Researcher: The surface this binder covers on Shewanella competence protein ComEA, a helix-hairpin-helix repeat protein, includes a greasy N-terminal stretch and a valine and leucine patch edged by polar residues.

The target is: MKHTVITALFTAALLSLNINIAEAKTKSPEVDVVQPQSQHQSINININTASVQELVLLNGIGESKAQAIIDYRTSHGQFDSINDLVKVKGIGTKLVEKNKGVITL

The starting minibinder is: NHHHEEEERRQFMQQLLLRLARVADAEPELARAHRVFVRTAKRLEGGNLRRILRRFRRRVRGWPPRHLRRFLRAVGEIAPEAAAEQAARRAAAQ

A model of the two together, with the target as the first chain:
Amino acid sequence: MKHTVITALFTAALLSLNINIAEAKTKSPEVDVVQPQSQHQSINININTASVQELVLLNGIGESKAQAIIDYRTSHGQFDSINDLVKVKGIGTKLVEKNKGVITL
Amino acid sequence: NHHHEEEERRQFMQQLLLRLARVADAEPELARAHRVFVRTAKRLEGGNLRRILRRFRRRVRGWPPRHLRRFLRAVGEIAPEAAAEQAARRAAAQ
């Protein structure tokens, strides 16, 4: 019984997404995108304000490391540079370099 | 060509995940579904939304449908916005 309900939910979601995404692509939305800039379209995650939910989007950073980042900035103050992330337990220079393109202050 | 399609899919998924993160911040009961979804998406590097949802379904098989219903609705509302934004950026870049 529970599997049937969940299967129905996912079937409906997949069907709805196929239709809605196709319509969104063909009908260029009047979304107020002032200037979709030509290139660099990666997200930016501010390590001084980001929530756990945003921090887990970073490469190699799950819930535990995301919470460690928040704990560190709560007890030691805001990060002054992206490289200061290495001061967080479990975060080394390789992990910081992997994420440099999506991290901001 | 494959390189452009892969990059566009990657950017689409990044925008989708960021928008979902903000929904999960506003509705804490969705935080767990969001974290499982993000973990699934990360493991399927380069995967499209359909493949990610199929794998996600397997991971949440025993969960109460109420929380899944709300989360799936959030995906359905956000994904078209992300796709439209990506389409607009593609048009501007050409």

Modeller: Binder helices 1 and 2 sit around target Q53 to E63, while helices 3 and 4 hold the N-terminal stretch. Every structure and binding effect we discuss is predicted by computation, not measured. Each mutant is compared with the baseline, the best design so far.

Researcher: Binder R57, in helix 3, rests against target F10. What does R to Y at position 57 do?

Modeller: Predicted affinity holds steady. Tyrosine keeps target F10, reaches I6 and hydrogen-bonds to T7, but these extra contacts bring no evident gain.

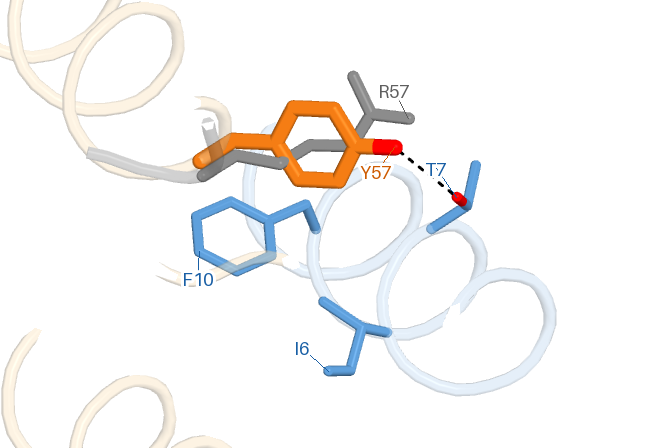
R to Y at position 57, old side chain gray and new orange, with target I6, T7 and F10 in blue. Only one of the repeated predictions is pictured each time, with dashes for its possible hydrogen bonds; the text counts only contacts that most of the models share.

Researcher: What about L to Q at position 17, which touches target L57, with A to R at position 31, which grazes target Q53?

Modeller: The pair is computed to be unfavorable. Both new residues touch the same partners, but the binder shifts and its D25 loses a hydrogen bond to target S51. A polar amide may suit L57 poorly, though neither edit is isolated.

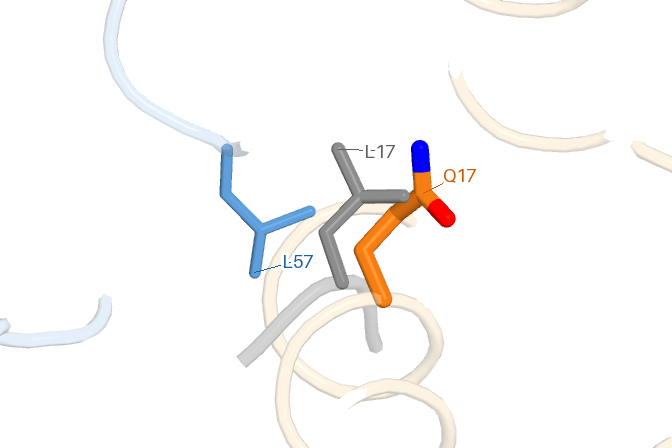
L to Q at position 17, beside target L57.

Researcher: In helix 4, binder L72 nestles against target L9, F10 and A13. And L to R at position 72?

Modeller: Predicted affinity falls. The binder sits differently and arginine finds no lasting partner, probably because its charge is ill suited to that hydrophobic surface.

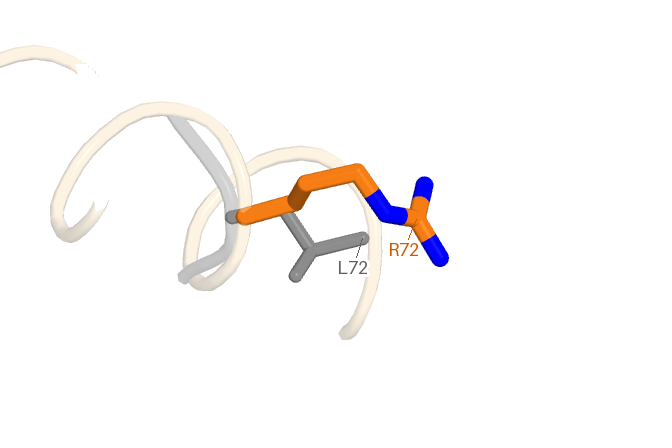
L to R at position 72, with the old binder overlaid on the new pose.

Researcher: Binder K42, in helix 2, touches target L57 and hydrogen-bonds to the backbone of V56, L58 and I61. What follows from K to R at position 42?

Modeller: Predicted affinity falls sharply, and no reliable binding arrangement emerges. Lysine's compact ammonium group may fit among those backbone oxygens in a way that arginine's broad, flat tip cannot.

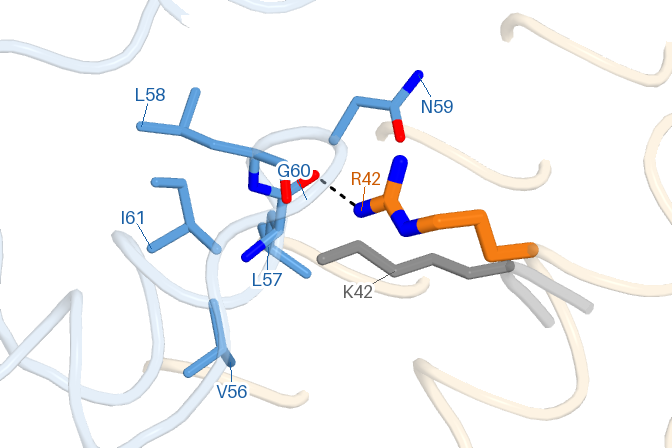
K to R at position 42, with target V56 through I61.

Researcher: And A to L at position 83, where helix 4 meets target K25?

Modeller: The computed effect is neutral. Leucine only brushes target A24, and contacts with H3, I21 and P29 disappear, suggesting they contribute little.

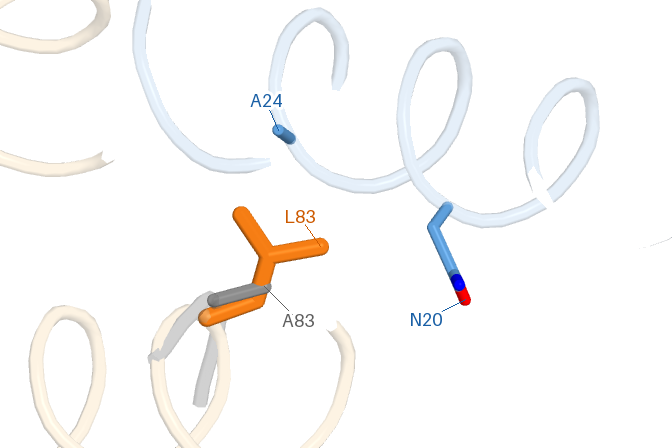
A to L at position 83, overlaid near target N20 and A24.

Researcher: Binder R61 lies in a loop against target H3. How does R to F at position 61 fare?

Modeller: Predicted affinity is essentially unchanged. The ring also touches H3, so that contact seems not to require a charge.

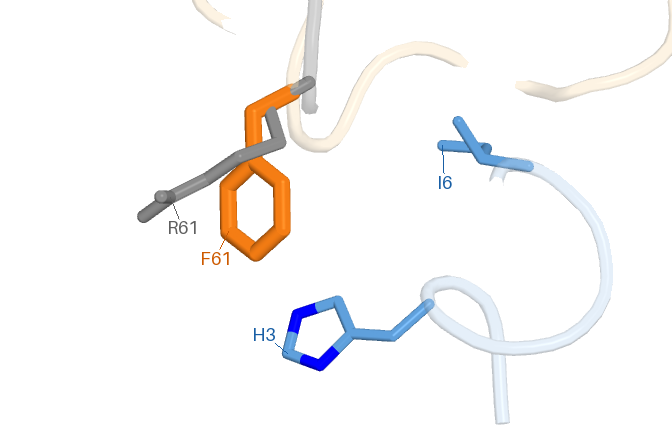
R to F at position 61, near target H3 and I6.

Researcher: Binder R35, in helix 2, forms a salt bridge with target E63. What about R to H at position 35?

Modeller: That is computed to be favorable, and it becomes the baseline. Histidine hydrogen-bonds to target E63 and also touches V56, while binder H34 gains a bond to the backbone of target Q53. The compact ring may suit this boundary between polar and hydrophobic surface.

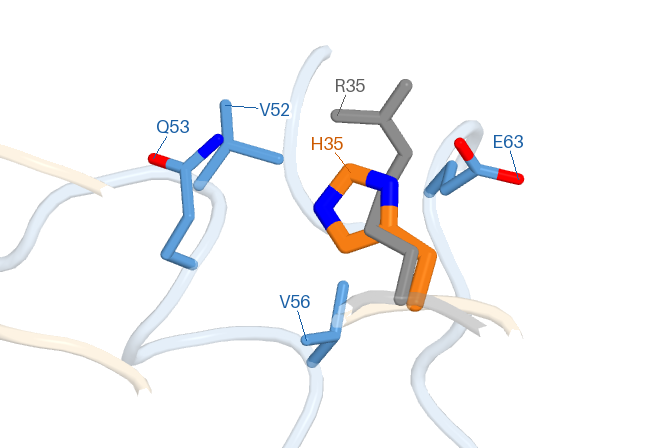
R to H at position 35, with target Q53, V56 and E63.

Researcher: In helix 1, binder L18 touches target I43 and L57, and binder D25 hydrogen-bonds to target S51. Suppose we combine L to Y at position 18 with D to E at position 25?

Modeller: The mutant is computed to be strongly unfavorable. Those contacts survive, but the pose moves and binder L17 leaves target L57. Either larger side chain could crowd the interface, and the acid still sits near the like charge of target E54.

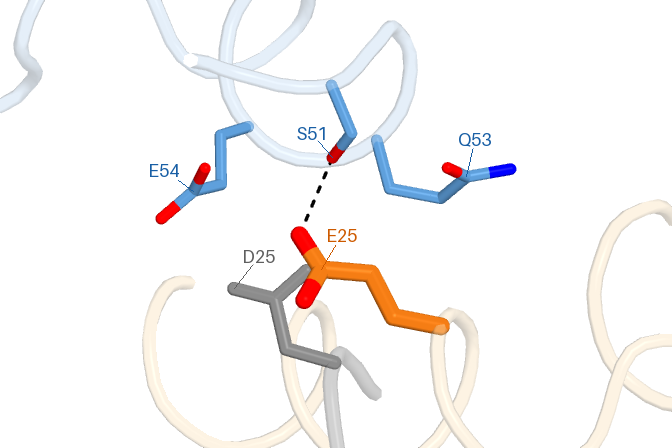
D to E at position 25, near target S51, Q53 and E54.

Researcher: Take Q to Y at position 14, against target I43, plus R to G at position 90, which has no stable contact.

Modeller: Predicted affinity stays about level. Tyrosine remains on I43 while the binder shifts, trading other contacts in what may be an even exchange.

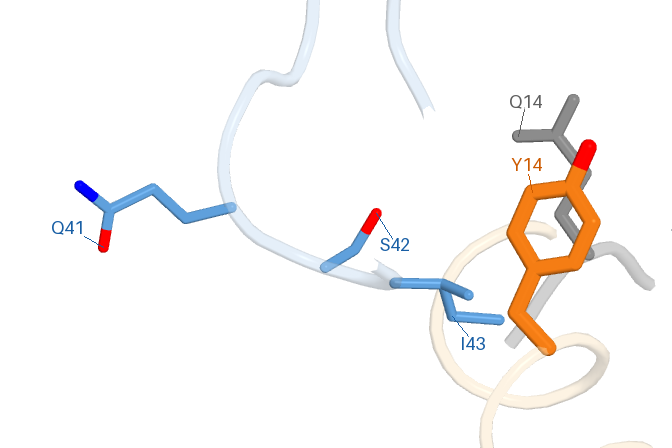
Q to Y at position 14, beside target Q41, S42 and I43.

Researcher: What if K to R at position 42, the backbone-binding lysine, accompanies R to A at position 50, which touches target L14?

Modeller: Predicted affinity falls. Alanine keeps L14 in a shifted pose, but arginine bonds to the backbone of target L57 alone. Losing lysine's network is a plausible cause, although the edits come together.

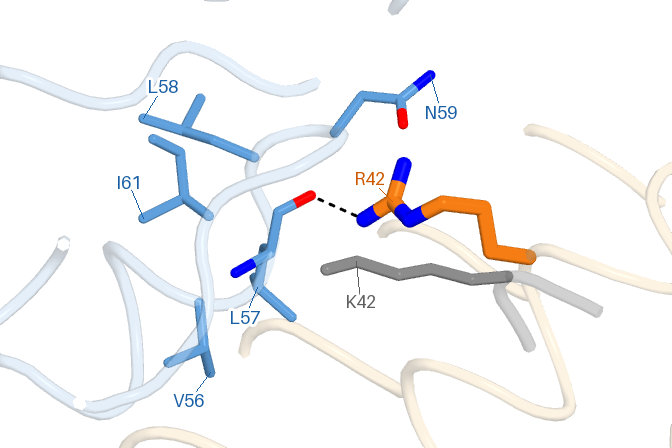
K to R at position 42, near target V56, L57, L58 and I61.

Researcher: Binder H35 contacts target V56 and E63, and binder P65 touches target V5. How about H to R at position 35 with P to R at position 65?

Modeller: Together they are computed to be unfavorable. Binder R35 regains its salt bridge but gives up target V56, and binder R65 has no steady partner. Either loss might matter.

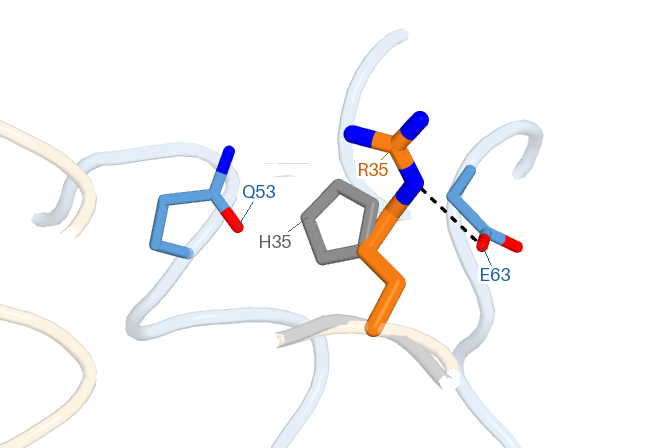
H to R at position 35, overlaid near target Q53 and E63.

Researcher: Consider A to T at position 21, against target Q53 and E54, with D to E at position 25, bonded to target S51.

Modeller: There is a fall in predicted affinity. Glutamate keeps its bond, but threonine touches only target Q53, and binder H34 and H35 lose hydrogen bonds as the pose moves. This face of helix 1 may have little spare room.

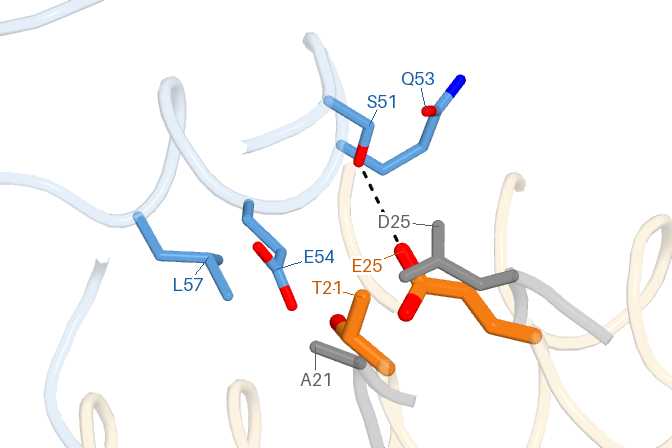
A to T at position 21 and D to E at position 25, with target S51, Q53 and E54.

Researcher: And Q to Y at position 15, which skims target I43, plus R to W at position 57, on target F10?

Modeller: They are computed to be about neutral. Tyrosine makes no stable contact. Tryptophan spreads over target I6, T7 and F10, yet covering more of this stretch again shows no net benefit.

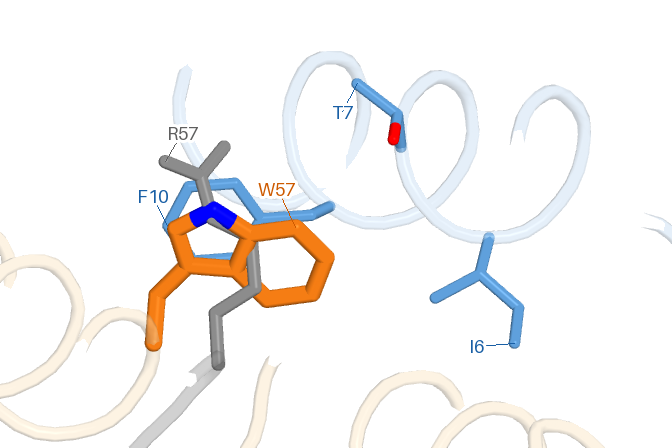
R to W at position 57, with target I6, T7 and F10.

Researcher: What about H to V at position 35, on target V56 and E63, with E to S at position 85, which lacks a steady partner?

Modeller: Predicted affinity hardly moves. The binder adopts a different pose, with valine just grazing target Q53 and E63. The contacts do not explain why this is tolerated.

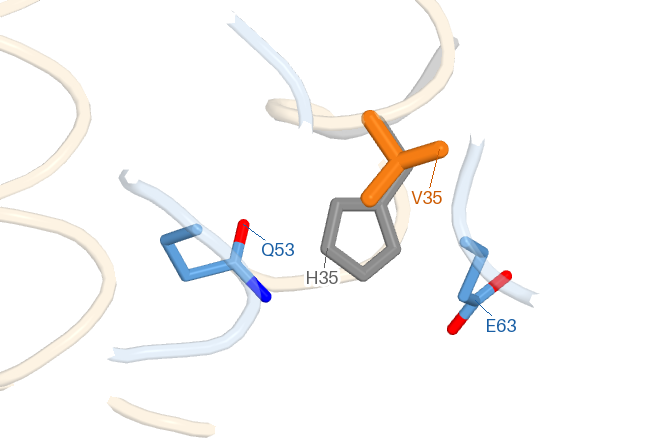
H to V at position 35, overlaid near target Q53 and E63.

Researcher: At that same histidine, how does H to Y at position 35 do alongside A to N at position 93, which brushes target Q37?

Modeller: This mutant is computed to be unfavorable. Tyrosine touches target V56 and E63 without the hydrogen bond, and asparagine has no lasting contact. The pose shifts, perhaps to accommodate the larger ring.

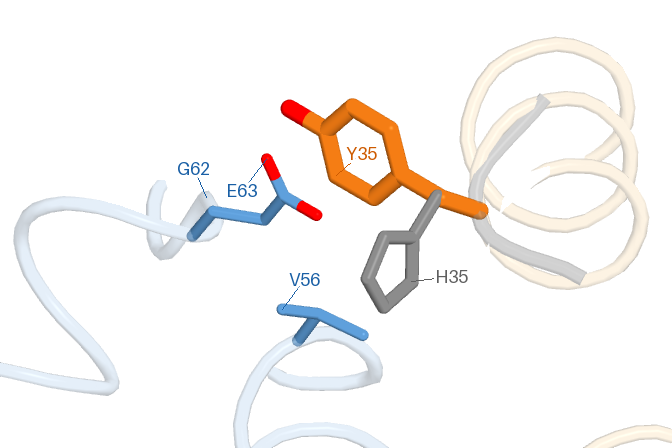
H to Y at position 35, overlaid near target V56, G62 and E63.

Researcher: On this baseline, binder K42 still bonds to target V56, L58 and I61. What does K to R at position 42 do alone?

Modeller: Predicted affinity falls. Arginine replaces that network with a bond to the backbone of target L57, supporting the idea that shape matters here as well as charge.

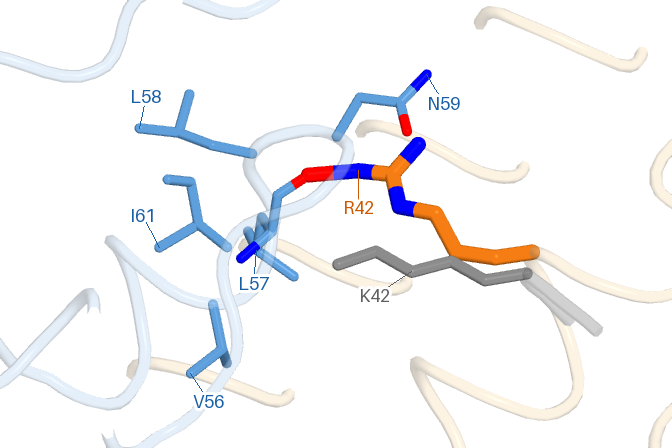
K to R at position 42, beside target V56 through N59 and I61.

Researcher: Binder A31 grazes target Q53, while binder H34 leans on it and bonds to its backbone. And A to R at position 31 with H to F at position 34?

Modeller: Predicted affinity rises, and both edits join the baseline. Both residues lie against target Q53, and phenylalanine also reaches V56. Binder H35 switches its hydrogen bond from target E63 to Q53. Fuller coverage of this helix may explain the gain, but neither edit can claim it alone.

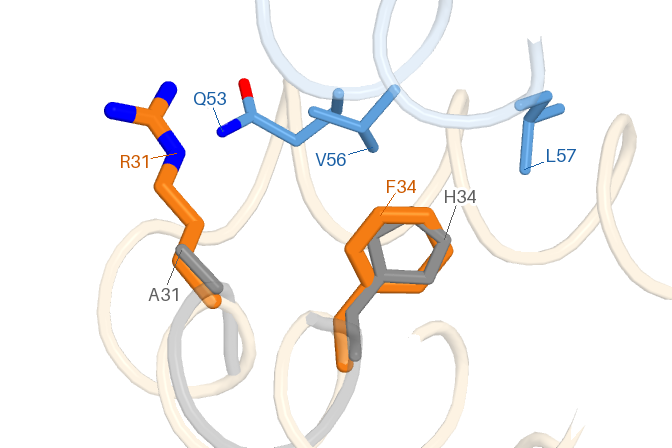
A to R at position 31 and H to F at position 34, with target Q53, V56 and L57.

Researcher: With that ring on target Q53 and V56, what does F to L at position 34 do?

Modeller: It is computed to be highly unfavorable. Leucine retains only target Q53, and the binder sits differently. Hydrophobicity alone seems insufficient without the ring's reach and flat face.

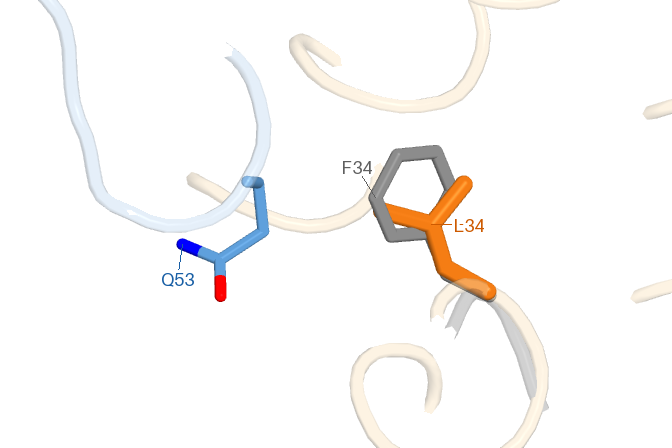
F to L at position 34, overlaid beside target Q53.

Researcher: Binder R32 has no stable contact, while binder R50 touches target L14 and hydrogen-bonds to N18. What about R to P at position 32 with R to E at position 50?

Modeller: Predicted affinity rises, so both are kept. Neither new residue steadily touches the target. The pose shifts, binder D25 regains a bond to target S51, and helix 3 loses contacts with target F10 and L14. These changes do not clearly explain the gain.

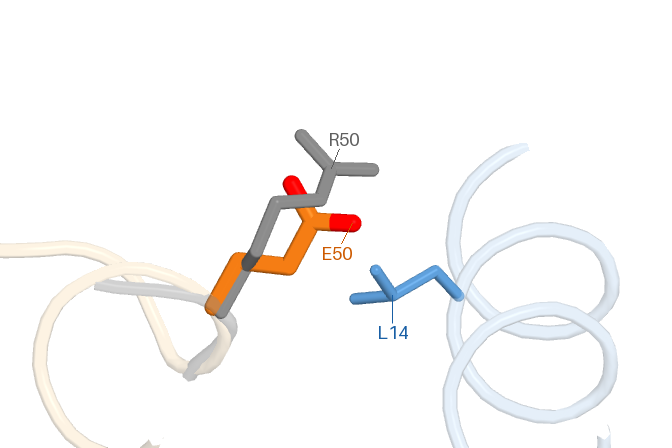
R to E at position 50, overlaid near target L14.

Researcher: Which design is best overall?

Modeller: The one carrying R31, P32, F34, H35 and E50. Its predicted binding is far better than at the start, and its interface is confidently modelled.

Its sequence is: NHHHEEEERRQFMQQLLLRLARVADAEPELRPAFHVFVRTAKRLEGGNLERILRRFRRRVRGWPPRHLRRFLRAVGEIAPEAAAEQAARRAAAQ

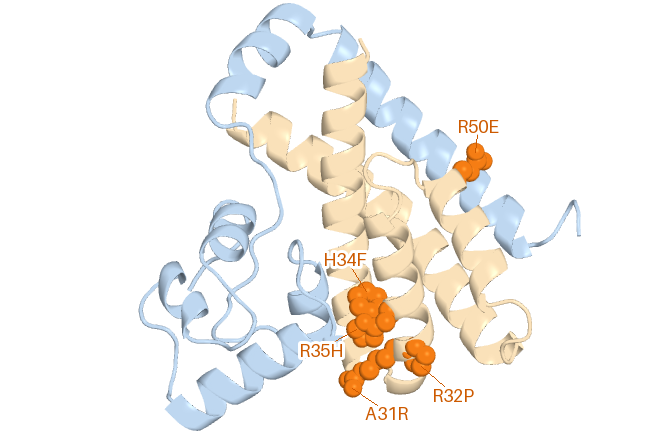
The final complex, target pale blue and binder pale orange, with side chains changed from the start as orange spheres.

Researcher: So what does this target want from a binder?

Modeller: The predictions favor a helix 2 with lysine at 42 for the backbone of target V56, L58 and I61, phenylalanine at 34 across Q53 and V56, and histidine over arginine at 35. Binder L17, L18 and V38 supply hydrophobic cover for target L57, while binder R22 and R39 pair with target E54 and E63, respectively.

They disfavor arginine at binder positions 42 and 72, and leucine at 34. Paired edits suggest, less firmly, avoiding a polar residue at 17, tyrosine at 35, and extra bulk at 18, 21 or 25. Added aromatic contact with the target's N-terminal stretch brings no predicted gain.